# Minibinder contacts on an exonuclease domain-containing protein

The binder covers a surface of helices, loops and short stretches of strand on an exonuclease domain-containing protein from Pseudomonadota. This surface mixes hydrophobic side chains, exposed backbone and charged groups. All structures and binding effects here are computed, and none has been tested experimentally.

Target sequence: MRLTRPSNRSTPPFIDVEASGLGRGSYPIEVGIILADGSRHCWLIRPAEHWTHWDPTAEAIHGISQARLGALGRLPAEVAALLNRHLAGQTVYSDAWGNDMPWLAKLFDEAGVPQRFRLESVRALLDDVQVAAWHPTKERLAKALCCVRHRASGDAMLLQQTWLEVGYVHSHAA

Starting binder, a 74-residue minibinder: SLLYRYLKYKIKKAKEEGLKRSGEIEKKLAEKGDYLASEPMYREKYDKFSREYKDAFERKDYERVIEGIEEILR

Here is the predicted structure of the unmutated complex.
């Protein structure tokens, strides 16, 4: 009988953000989303002229050069508009809310438009057992999906797959 | 998250250079997981780390790098 568990309604959308580095002055350089229907979108962000922070160690990790951002990045206003178009009226989830919230705020402030969606932590979707399982499950799935995780949208897809997995394996006792 | 990957990368470099405590700190990092970036307190701890341990990684002072990461994870 239990080949699959009933879902909670719809699959949540997820977001992941890559940045110039960490800490003060850092700014978003790539944003990826996966929607409830499984469709994915990924955009490089051309840094605003006054966004001057750059951490070579972060570059070694995310693999996005400043030259690539200049050549292929969309303007902040374009990316903000695309995010609003896809996410307006929705709640999108992140497992890095403490960093992603300020980075998105910086993007929308530069764009001069309001963020028309809510950003929430994945913890809002999880009970205590699922919270404890989140990181190990994400790491296991990351190994299984390594060849498709080249962009922020691949990382957003990983978040959605992790949510499905912890919900399936670690169902509520109550 | 970039924070988790960033710390893991620096611990890996210290481990490759033979620092004994790198394995212990790697375990502590895994216990915190990607939720490090969810909690605003870790953003503040990282800002302190970046000021107090500035250039330690670039100078390959991995003992100081591991000290700073331990402080973030405390």
């Amino acid at each position: 009988m239990r080949l699959t568990r009933p879902s909670n309604r719809s699959t949540p959308p997820f977001i992941d953000v890559e940045a110039s580095g960490l800490g003060r002055g850092s700014y978003p350089i790539e944003v990826g989303i996966i929607l409830a229907d499984g469709s994915r979108h990924c955009w490089l962000i051309r840094p605003a002229e006054h966004w001057t922070h750059w951490d070579p160690t972060a570059e070694a990790i995310h693999g996005i050069s400043q030259a690539r951002l200049g050549a292929l990045g969309r303007l902040p206003a374009e990316v903000a508009a695309l995010l609003n178009r896809h996410l307006a009226g929705q709640t999108v989830y992140s497992d890095a809310w403490g960093n992603d919230m300020p980075w998105l705020a910086k993007l929308f402030d530069e764009a001069g438009v309001p963020q028309r969606f809510r950003l929430e932590s994945v913890r809002a979707l999880l009970d205590d057992v699922q919270v404890a399982a989140w990181h190990p499950t994400k790491e296991r799935l990351a190994k299984a999906l390594c060849c498709v995780r080249h962009r922020a949208s691949g990382d957003a897809m990983l978040l959605q797959q992790t949510w499905l997995e912890v919900g399936y394996v670690h169902s509520h006792a109550a | 998250s970039l924070l988790y990957r960033y710390l893991k990368y620096k611990i890996k470099k210290a481990k490759e250079e033979g620092l004994k405590r790198s394995g212990e700190i790697e375990k502590k990092l895994a216990e915190k997981g990607d939720y490090l970036a969810s909690e605003p307190m870790y953003r503040e701890k990282y800002d302190k780390f970046s000021r107090e341990y500035k250039d330690a990684f670039e100078r390959k002072d991995y003992e100081r790098v591991i000290e700073g990461i331990e402080e973030i994870l405390r």

Every substitution is in the binder and is made on the best design so far.

## The helix flanks and the edge at target H135

The first design combines K28->R in helix 2 and K48->R in helix 3, where neither lysine has a steady target contact. In this binder, the pair is predicted to reduce binding. The arginines also stay clear of the target, and binder Y46 leaves target G23, but the contacts offer little explanation.

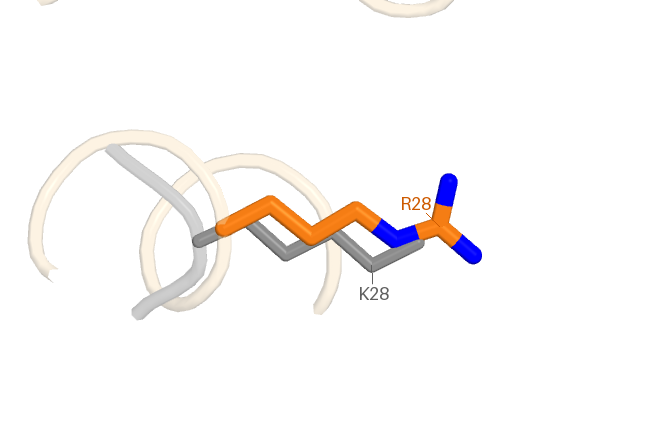
K28->R, with no target residue near enough to draw; close-ups show old side chains in gray, new ones in orange and target residues in blue. Only one of the repeated predictions is pictured each time, with dashes for its possible hydrogen bonds; a bond that most other predictions lack is treated as absent in the text.

A30->Y and G33->Q replace small helix 2 residues that graze target H135. Against the target, this variant is predicted to perform far worse than the starting design. The model cannot place it with confidence. One or both of these much larger side chains may crowd the interface.

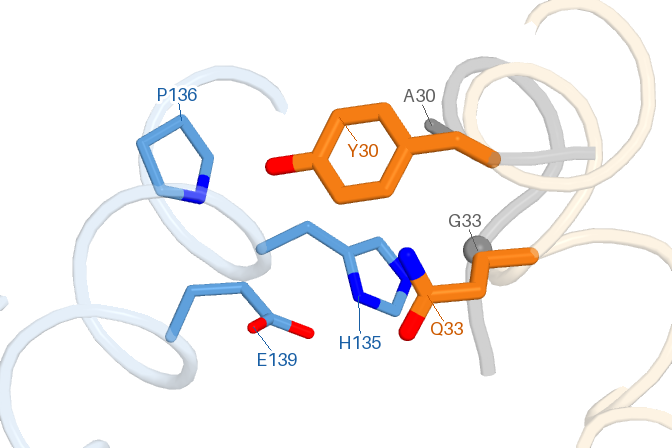
A30->Y and G33->Q beside target H135, P136 and E139.

Y4->R replaces a helix 1 tyrosine that packs against and hydrogen-bonds to target H135, while E26->L changes a helix 2 residue with no steady contact. The variant shows improved predicted binding and becomes the best design so far. R4 still lies against H135 and adds a salt bridge to target E139, while L26 makes no steady contact.

The binder also shifts. Its K32 reaches target L22, its Y35 moves to target G23, and its D34 escapes the like charge of target D95. Better charge pairing plausibly helps, though the two substitutions are not tested separately.

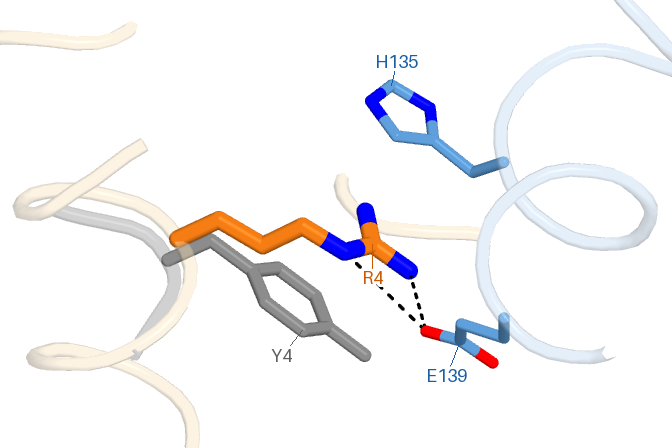
Y4->R with target H135 and E139.

## The binder's central loop and the helices around it

L3->S changes a helix 1 leucine resting on target L22. It comes with E39->V in the loop after helix 2, where the glutamate touches target A96 and G98 and hydrogen-bonds to the backbone of W97, G98 and N99 and to the N99 side chain. Together they are predicted to reduce binding. S3 keeps L22 and bonds to target N99, but V39 retains only A96. Valine's side chain cannot accept hydrogen bonds, which may account for some of the loss.

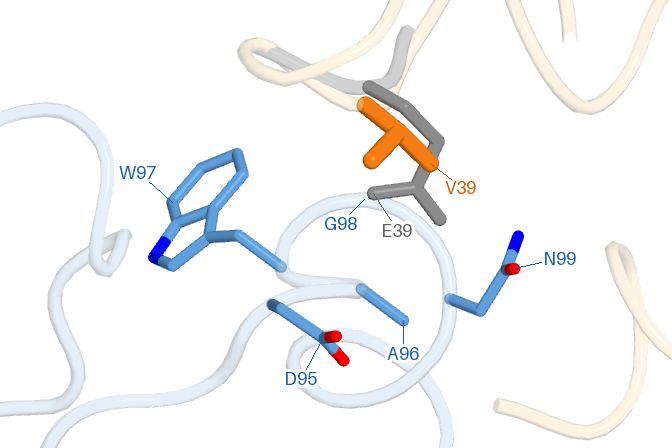
E39->V beside target D95 through N99.

The next design carries R4->Y, M41->L and Y42->T. R4 contacts target H135 and E139, and loop residue Y42 packs on and bonds to H135. M41 lies against a patch formed by target D95, V122, R123, L126, W134 and H135. The variant is predicted to perform far worse than the best design so far, and no reliable pose emerges. All three positions meet H135, so changing them at once may undermine that side of the interface.

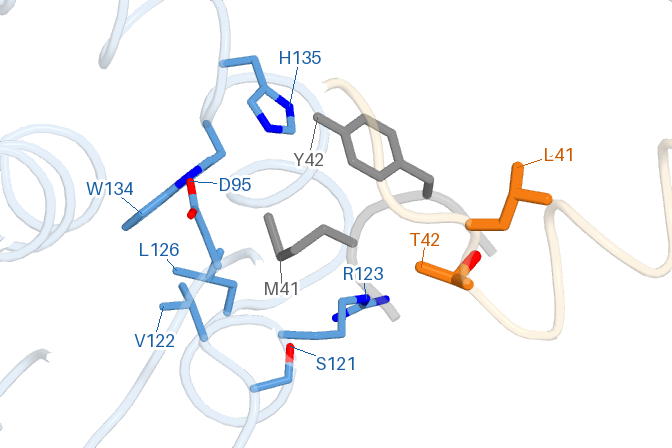
M41->L and Y42->T laid onto the earlier design's pose, with target V122, R123, W134 and H135.

R21->N, in the loop before helix 2, joins G23->R and G33->A within that helix. None of these positions now touches the target steadily. The variant shows improved predicted binding, and all three substitutions are carried forward. The new residues make no steady contacts either. Replacing flexible glycines may stiffen the helix, with alanine adding little bulk at position 33, but the contacts cannot confirm this.

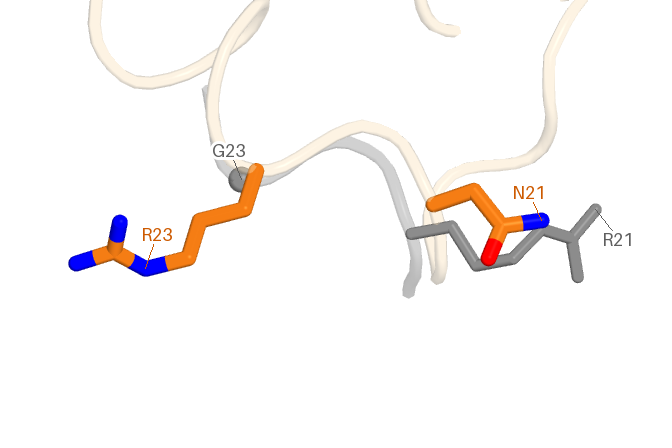
R21->N and G23->R, with no target residue close enough to draw.

## Helix 1 and the loop, from target L22 to W134

L2->K, R5->S and Y42->K come together. L2 nestles among target A19, G21, L22, A58, I61 and W103, R5 pairs with target E18 and rests on I61, and Y42 holds target H135. In this binder, the combination is predicted to reduce binding sharply. K2 forms salt bridges with target E18 and D155 but keeps only I61 from the pocket. S5 and K42 merely brush I61 and H135. The new charge pairs apparently cannot make up for the lost packing and the loss of R5's salt bridge.

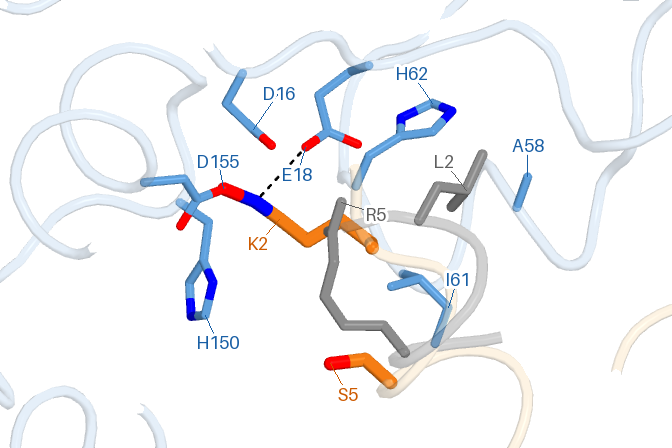
L2->K and R5->S near target E18, I61 and D155.

R4->Q, Y35->S and M41->N alter the contacts with target H135 and E139, with G23, and with the V122 patch, respectively. The variant is expected to perform worse than the best design so far. Q4 trades the salt bridge for hydrogen bonds to target K138 and E139, and S35 loses steady contact. N41 bonds to target D95 and H135 but no longer covers R123, L126 or W134. A short polar side chain probably suits this largely nonpolar patch poorly.

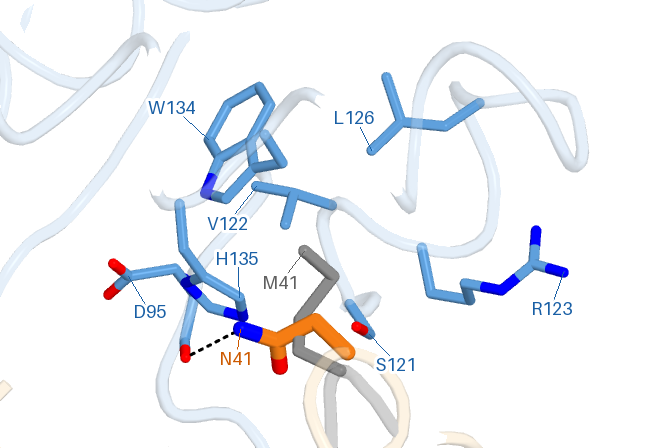
M41->N among target D95, V122, R123, L126, W134 and H135.

D34->E and S38->V both fall in helix 2, where D34 has no steady contact and S38 skims target W97 and G98. The variant shows essentially unchanged predicted binding and is not carried forward. V38 settles against G98, E34 stays free, and binder L2 loses target I61. These small differences may be unimportant or may cancel.

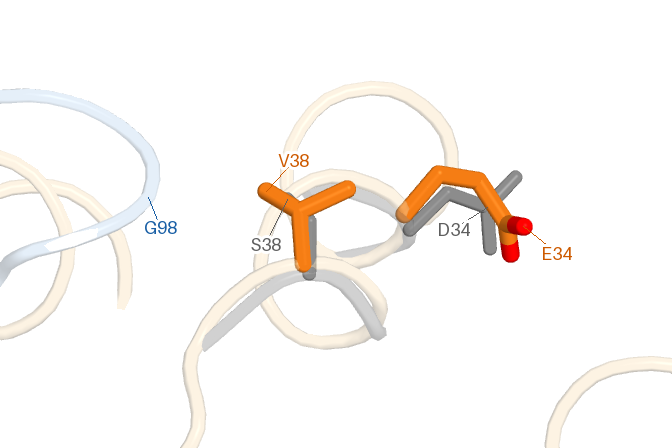
S38->V and D34->E with target G98.

L2->K is next paired with Y9->L. L2 fills the pocket around target L22, and Y9 lies on target T57 and I61. This pair is predicted to reduce binding greatly. K2 touches only target W103, and L9 keeps only I61. Both designs with K2 largely vacate the pocket, which suggests that it disfavors a charged group, although neither isolates the lysine.

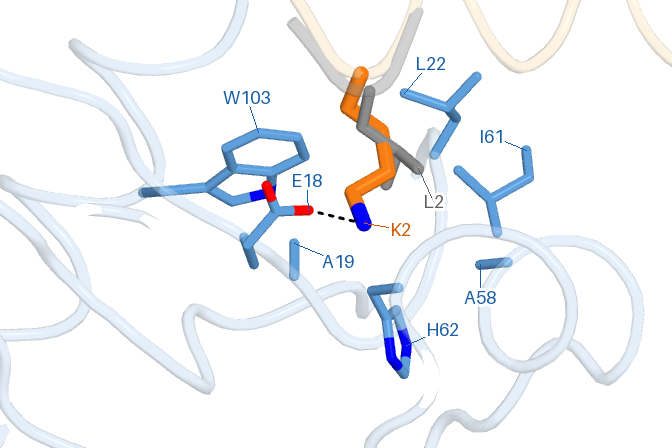
L2->K near target A19, L22, A58, I61 and W103.

M41->D and Y42->L change the loop residues on the target's V122 patch and H135, and R74->N changes the last residue, which grazes H135. The variant is predicted to perform worse than the best design so far. D41 keeps V122 and bonds to H135, L42 packs on H135 without a hydrogen bond, and N74 brushes target P136. Like asparagine, aspartate seems too short and polar to cover the patch.

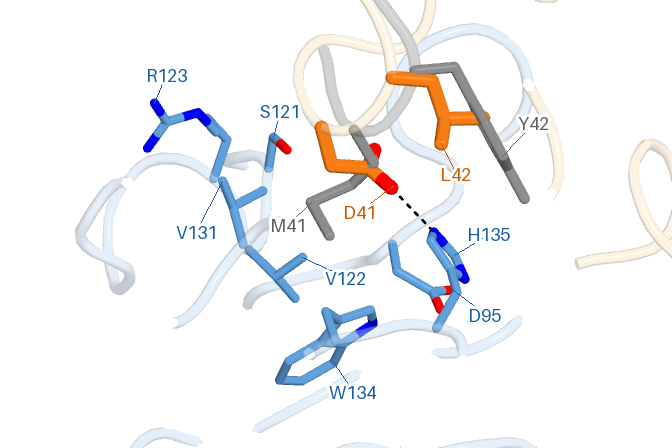
M41->D and Y42->L with target V122, R123, W134 and H135.

L3->F enlarges the residue on target L22, and E39->L replaces the glutamate bonded to target W97 through N99. The variant shows greatly reduced predicted binding. F3 still meets L22, but L39 touches only target G98. Binder K32 lets go of L22, and binder Y35 leaves target G23 to bond with G98 and N99. The nonpolar residue at 39, the larger ring at 3, or both may unsettle this region.

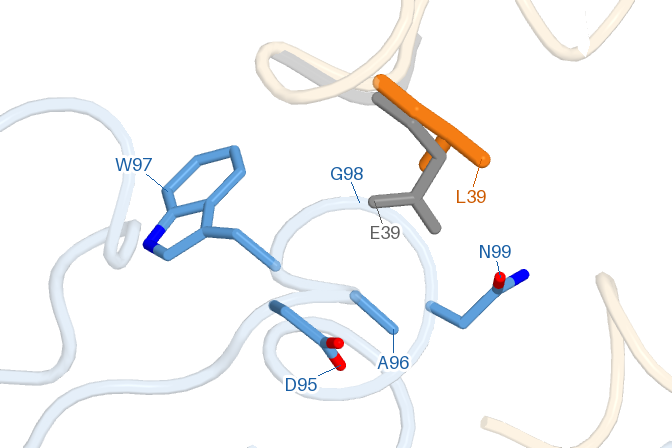
E39->L beside target D95 through N99.

L3->Q, R5->K and Y42->R replace residues that contact target L22, E18 and I61, and H135, respectively. In this binder, they are predicted to reduce binding sharply. Yet each new residue keeps those partners, while Q3 adds target N99 and K5 adds target D155. Elsewhere, binder R4 slips off H135, K32 loses its bond to the L22 backbone, and Y35 leaves target G23. These indirect losses may contribute, but the local contacts do not explain so large a drop.

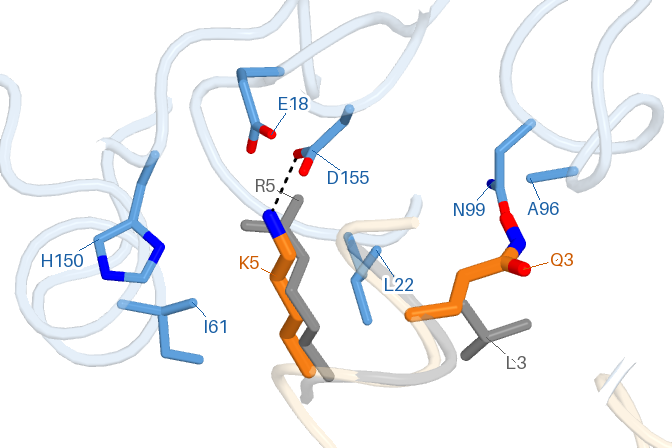
R5->K and L3->Q with target E18, L22, I61, N99 and D155.

## The face at target T57 and neighboring contacts

K10->L changes a helix 1 residue that just reaches target T57. It comes with A30->V and D34->E, at positions without steady contacts. This variant is predicted to perform better than the best design so far and replaces it. The new side chains add no contacts themselves. However, binder Y6 regains packing on target D55 and A58, and binder K28 bonds to T57, while L2 loses target I61. A snugger fit around T57 may be responsible, though no single substitution can be credited.

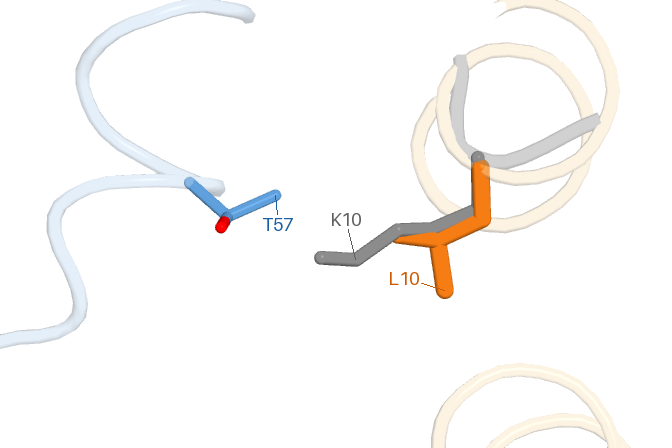
K10->L near target T57.

The next design has Y6->F, Y42->L and L73->I. Y6 lies across target L22, D55, T57, A58 and I61 and bonds to D55. Y42 bonds to target H135, which L73 in helix 4 only grazes. Predicted binding is about unchanged, and the variant is set aside. F6 and L42 keep the packing without the hydrogen bonds, and I73 has no steady contact. Binder K28 gains a salt bridge to D55, while E39 loses its bonds to target N99. Packing appears to matter more than the hydroxyls at 6 and 42, although the new salt bridge could mask a cost.

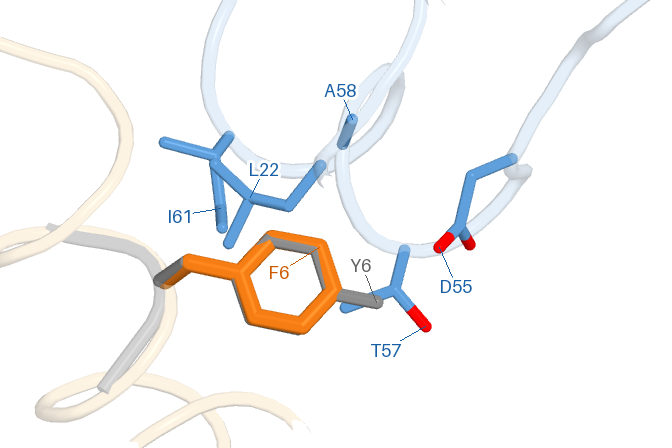
Y6->F against target L22, D55, T57, A58 and I61.

L3->F, M41->Q and Y42->L alter the residues on target L22, the V122 patch and H135. Together they are expected to reduce binding. F3 adds target A96, but L42 loses steady contact. Q41 bonds to target S121 and the D95 backbone while abandoning V122, L126, W134 and H135. Glutamine is about as long as methionine, so its polarity is a likely reason for the poorer coverage.

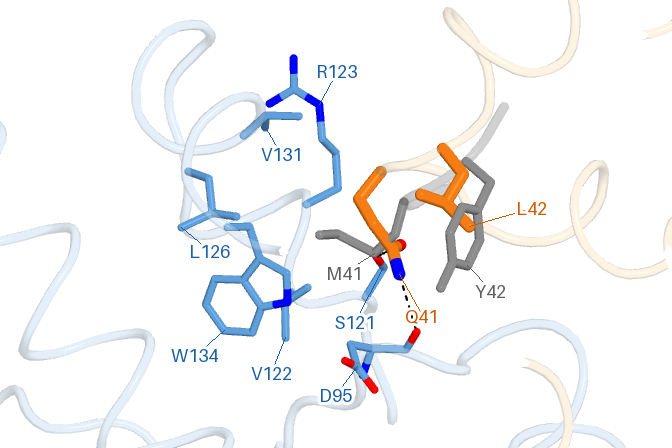
M41->Q and Y42->L with target D95, S121, V122, R123 and W134.

L10->R and Y35->R replace a leucine skimming target T57 and a tyrosine resting on target G23. The variant is predicted to perform worse than the best design so far. R10 bonds to T57, and R35 bonds to target N99 and the L22 backbone. Meanwhile, binder Y6 loses target D55 and A58. The added hydrogen bonds may come at the expense of a better-seated helix 1.

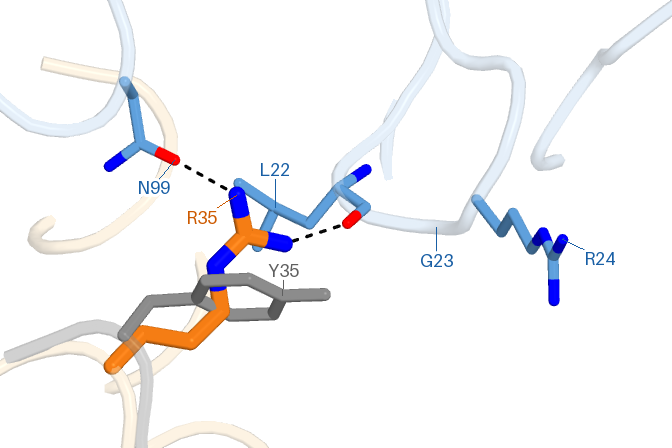
Y35->R with target L22, G23, R24 and N99.

L2->F, R5->V and Y42->S change the residue in the target's L22 pocket, the partner of target E18, and the ring on target H135. The variant shows greatly reduced predicted binding. F2 keeps the pocket contacts and adds E18, but V5 holds only target I61, and S42 merely brushes target V131. Binder R4 also loses its pairing with target E139. Losing both salt bridges and the packing at 42 seems a likelier cause than the phenylalanine.

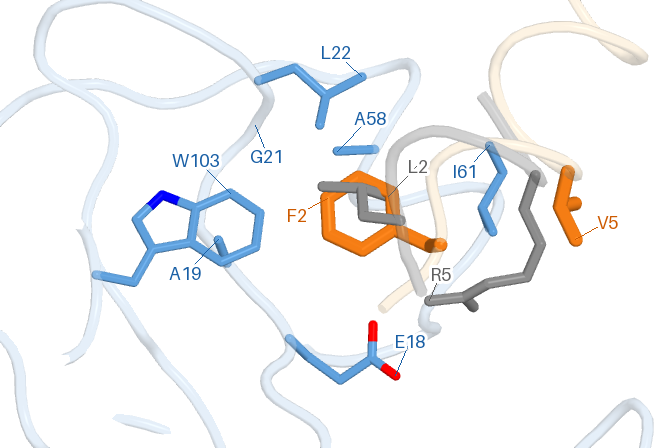
L2->F and R5->V with target E18, A19, L22, I61 and W103.

## What the target wants from a binder

The best design overall carries Y4->R, K10->L, R21->N, G23->R, E26->L, A30->V, G33->A and D34->E. It is predicted to bind far better than the starting design, with a confidently modeled interface.

Final binder: SLLRRYLKYLIKKAKEEGLKNSREILKKLVEKAEYLASEPMYREKYDKFSREYKDAFERKDYERVIEGIEEILR

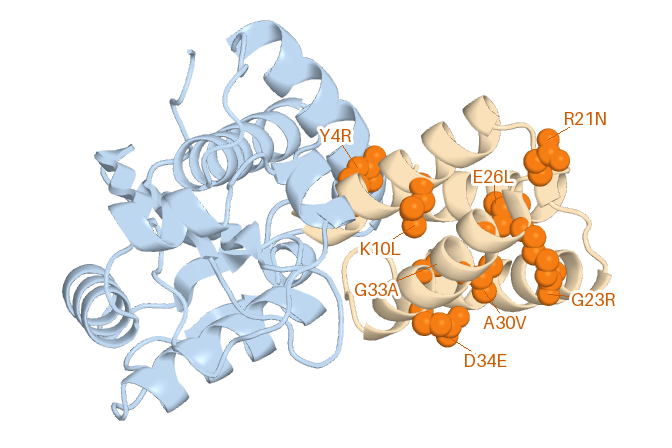
The final complex, with the target in pale blue, the binder in pale orange and side chains that differ from the start as orange spheres.

Most evidence comes from combined substitutions, so preferences at single positions are inferred. The predictions favor two hydrophobic anchors: binder L2 in the pocket of target A19, L22, A58 and W103, and binder M41 on target V122, L126 and W134. They also favor arginines at 4 and 5, facing target E139 and E18, and leucine at 3 against target L22.

Aromatic rings at binder 6 and 9 cover the target's T57 and I61 face, and Y35 rests on target G23. Binder E39 suits the exposed backbone around target G98. Position 42 needs to pack on target H135, with tyrosine or possibly leucine. Away from the main contacts, the predictions favor keeping the accumulated helix 2 substitutions, with modest side chains at 30 and 33.

The predictions disfavor lysine at 2, polar residues at 41, nonpolar residues at 39, and short side chains at 5 and 42. They also argue against giving up close packing just to gain hydrogen bonds or salt bridges.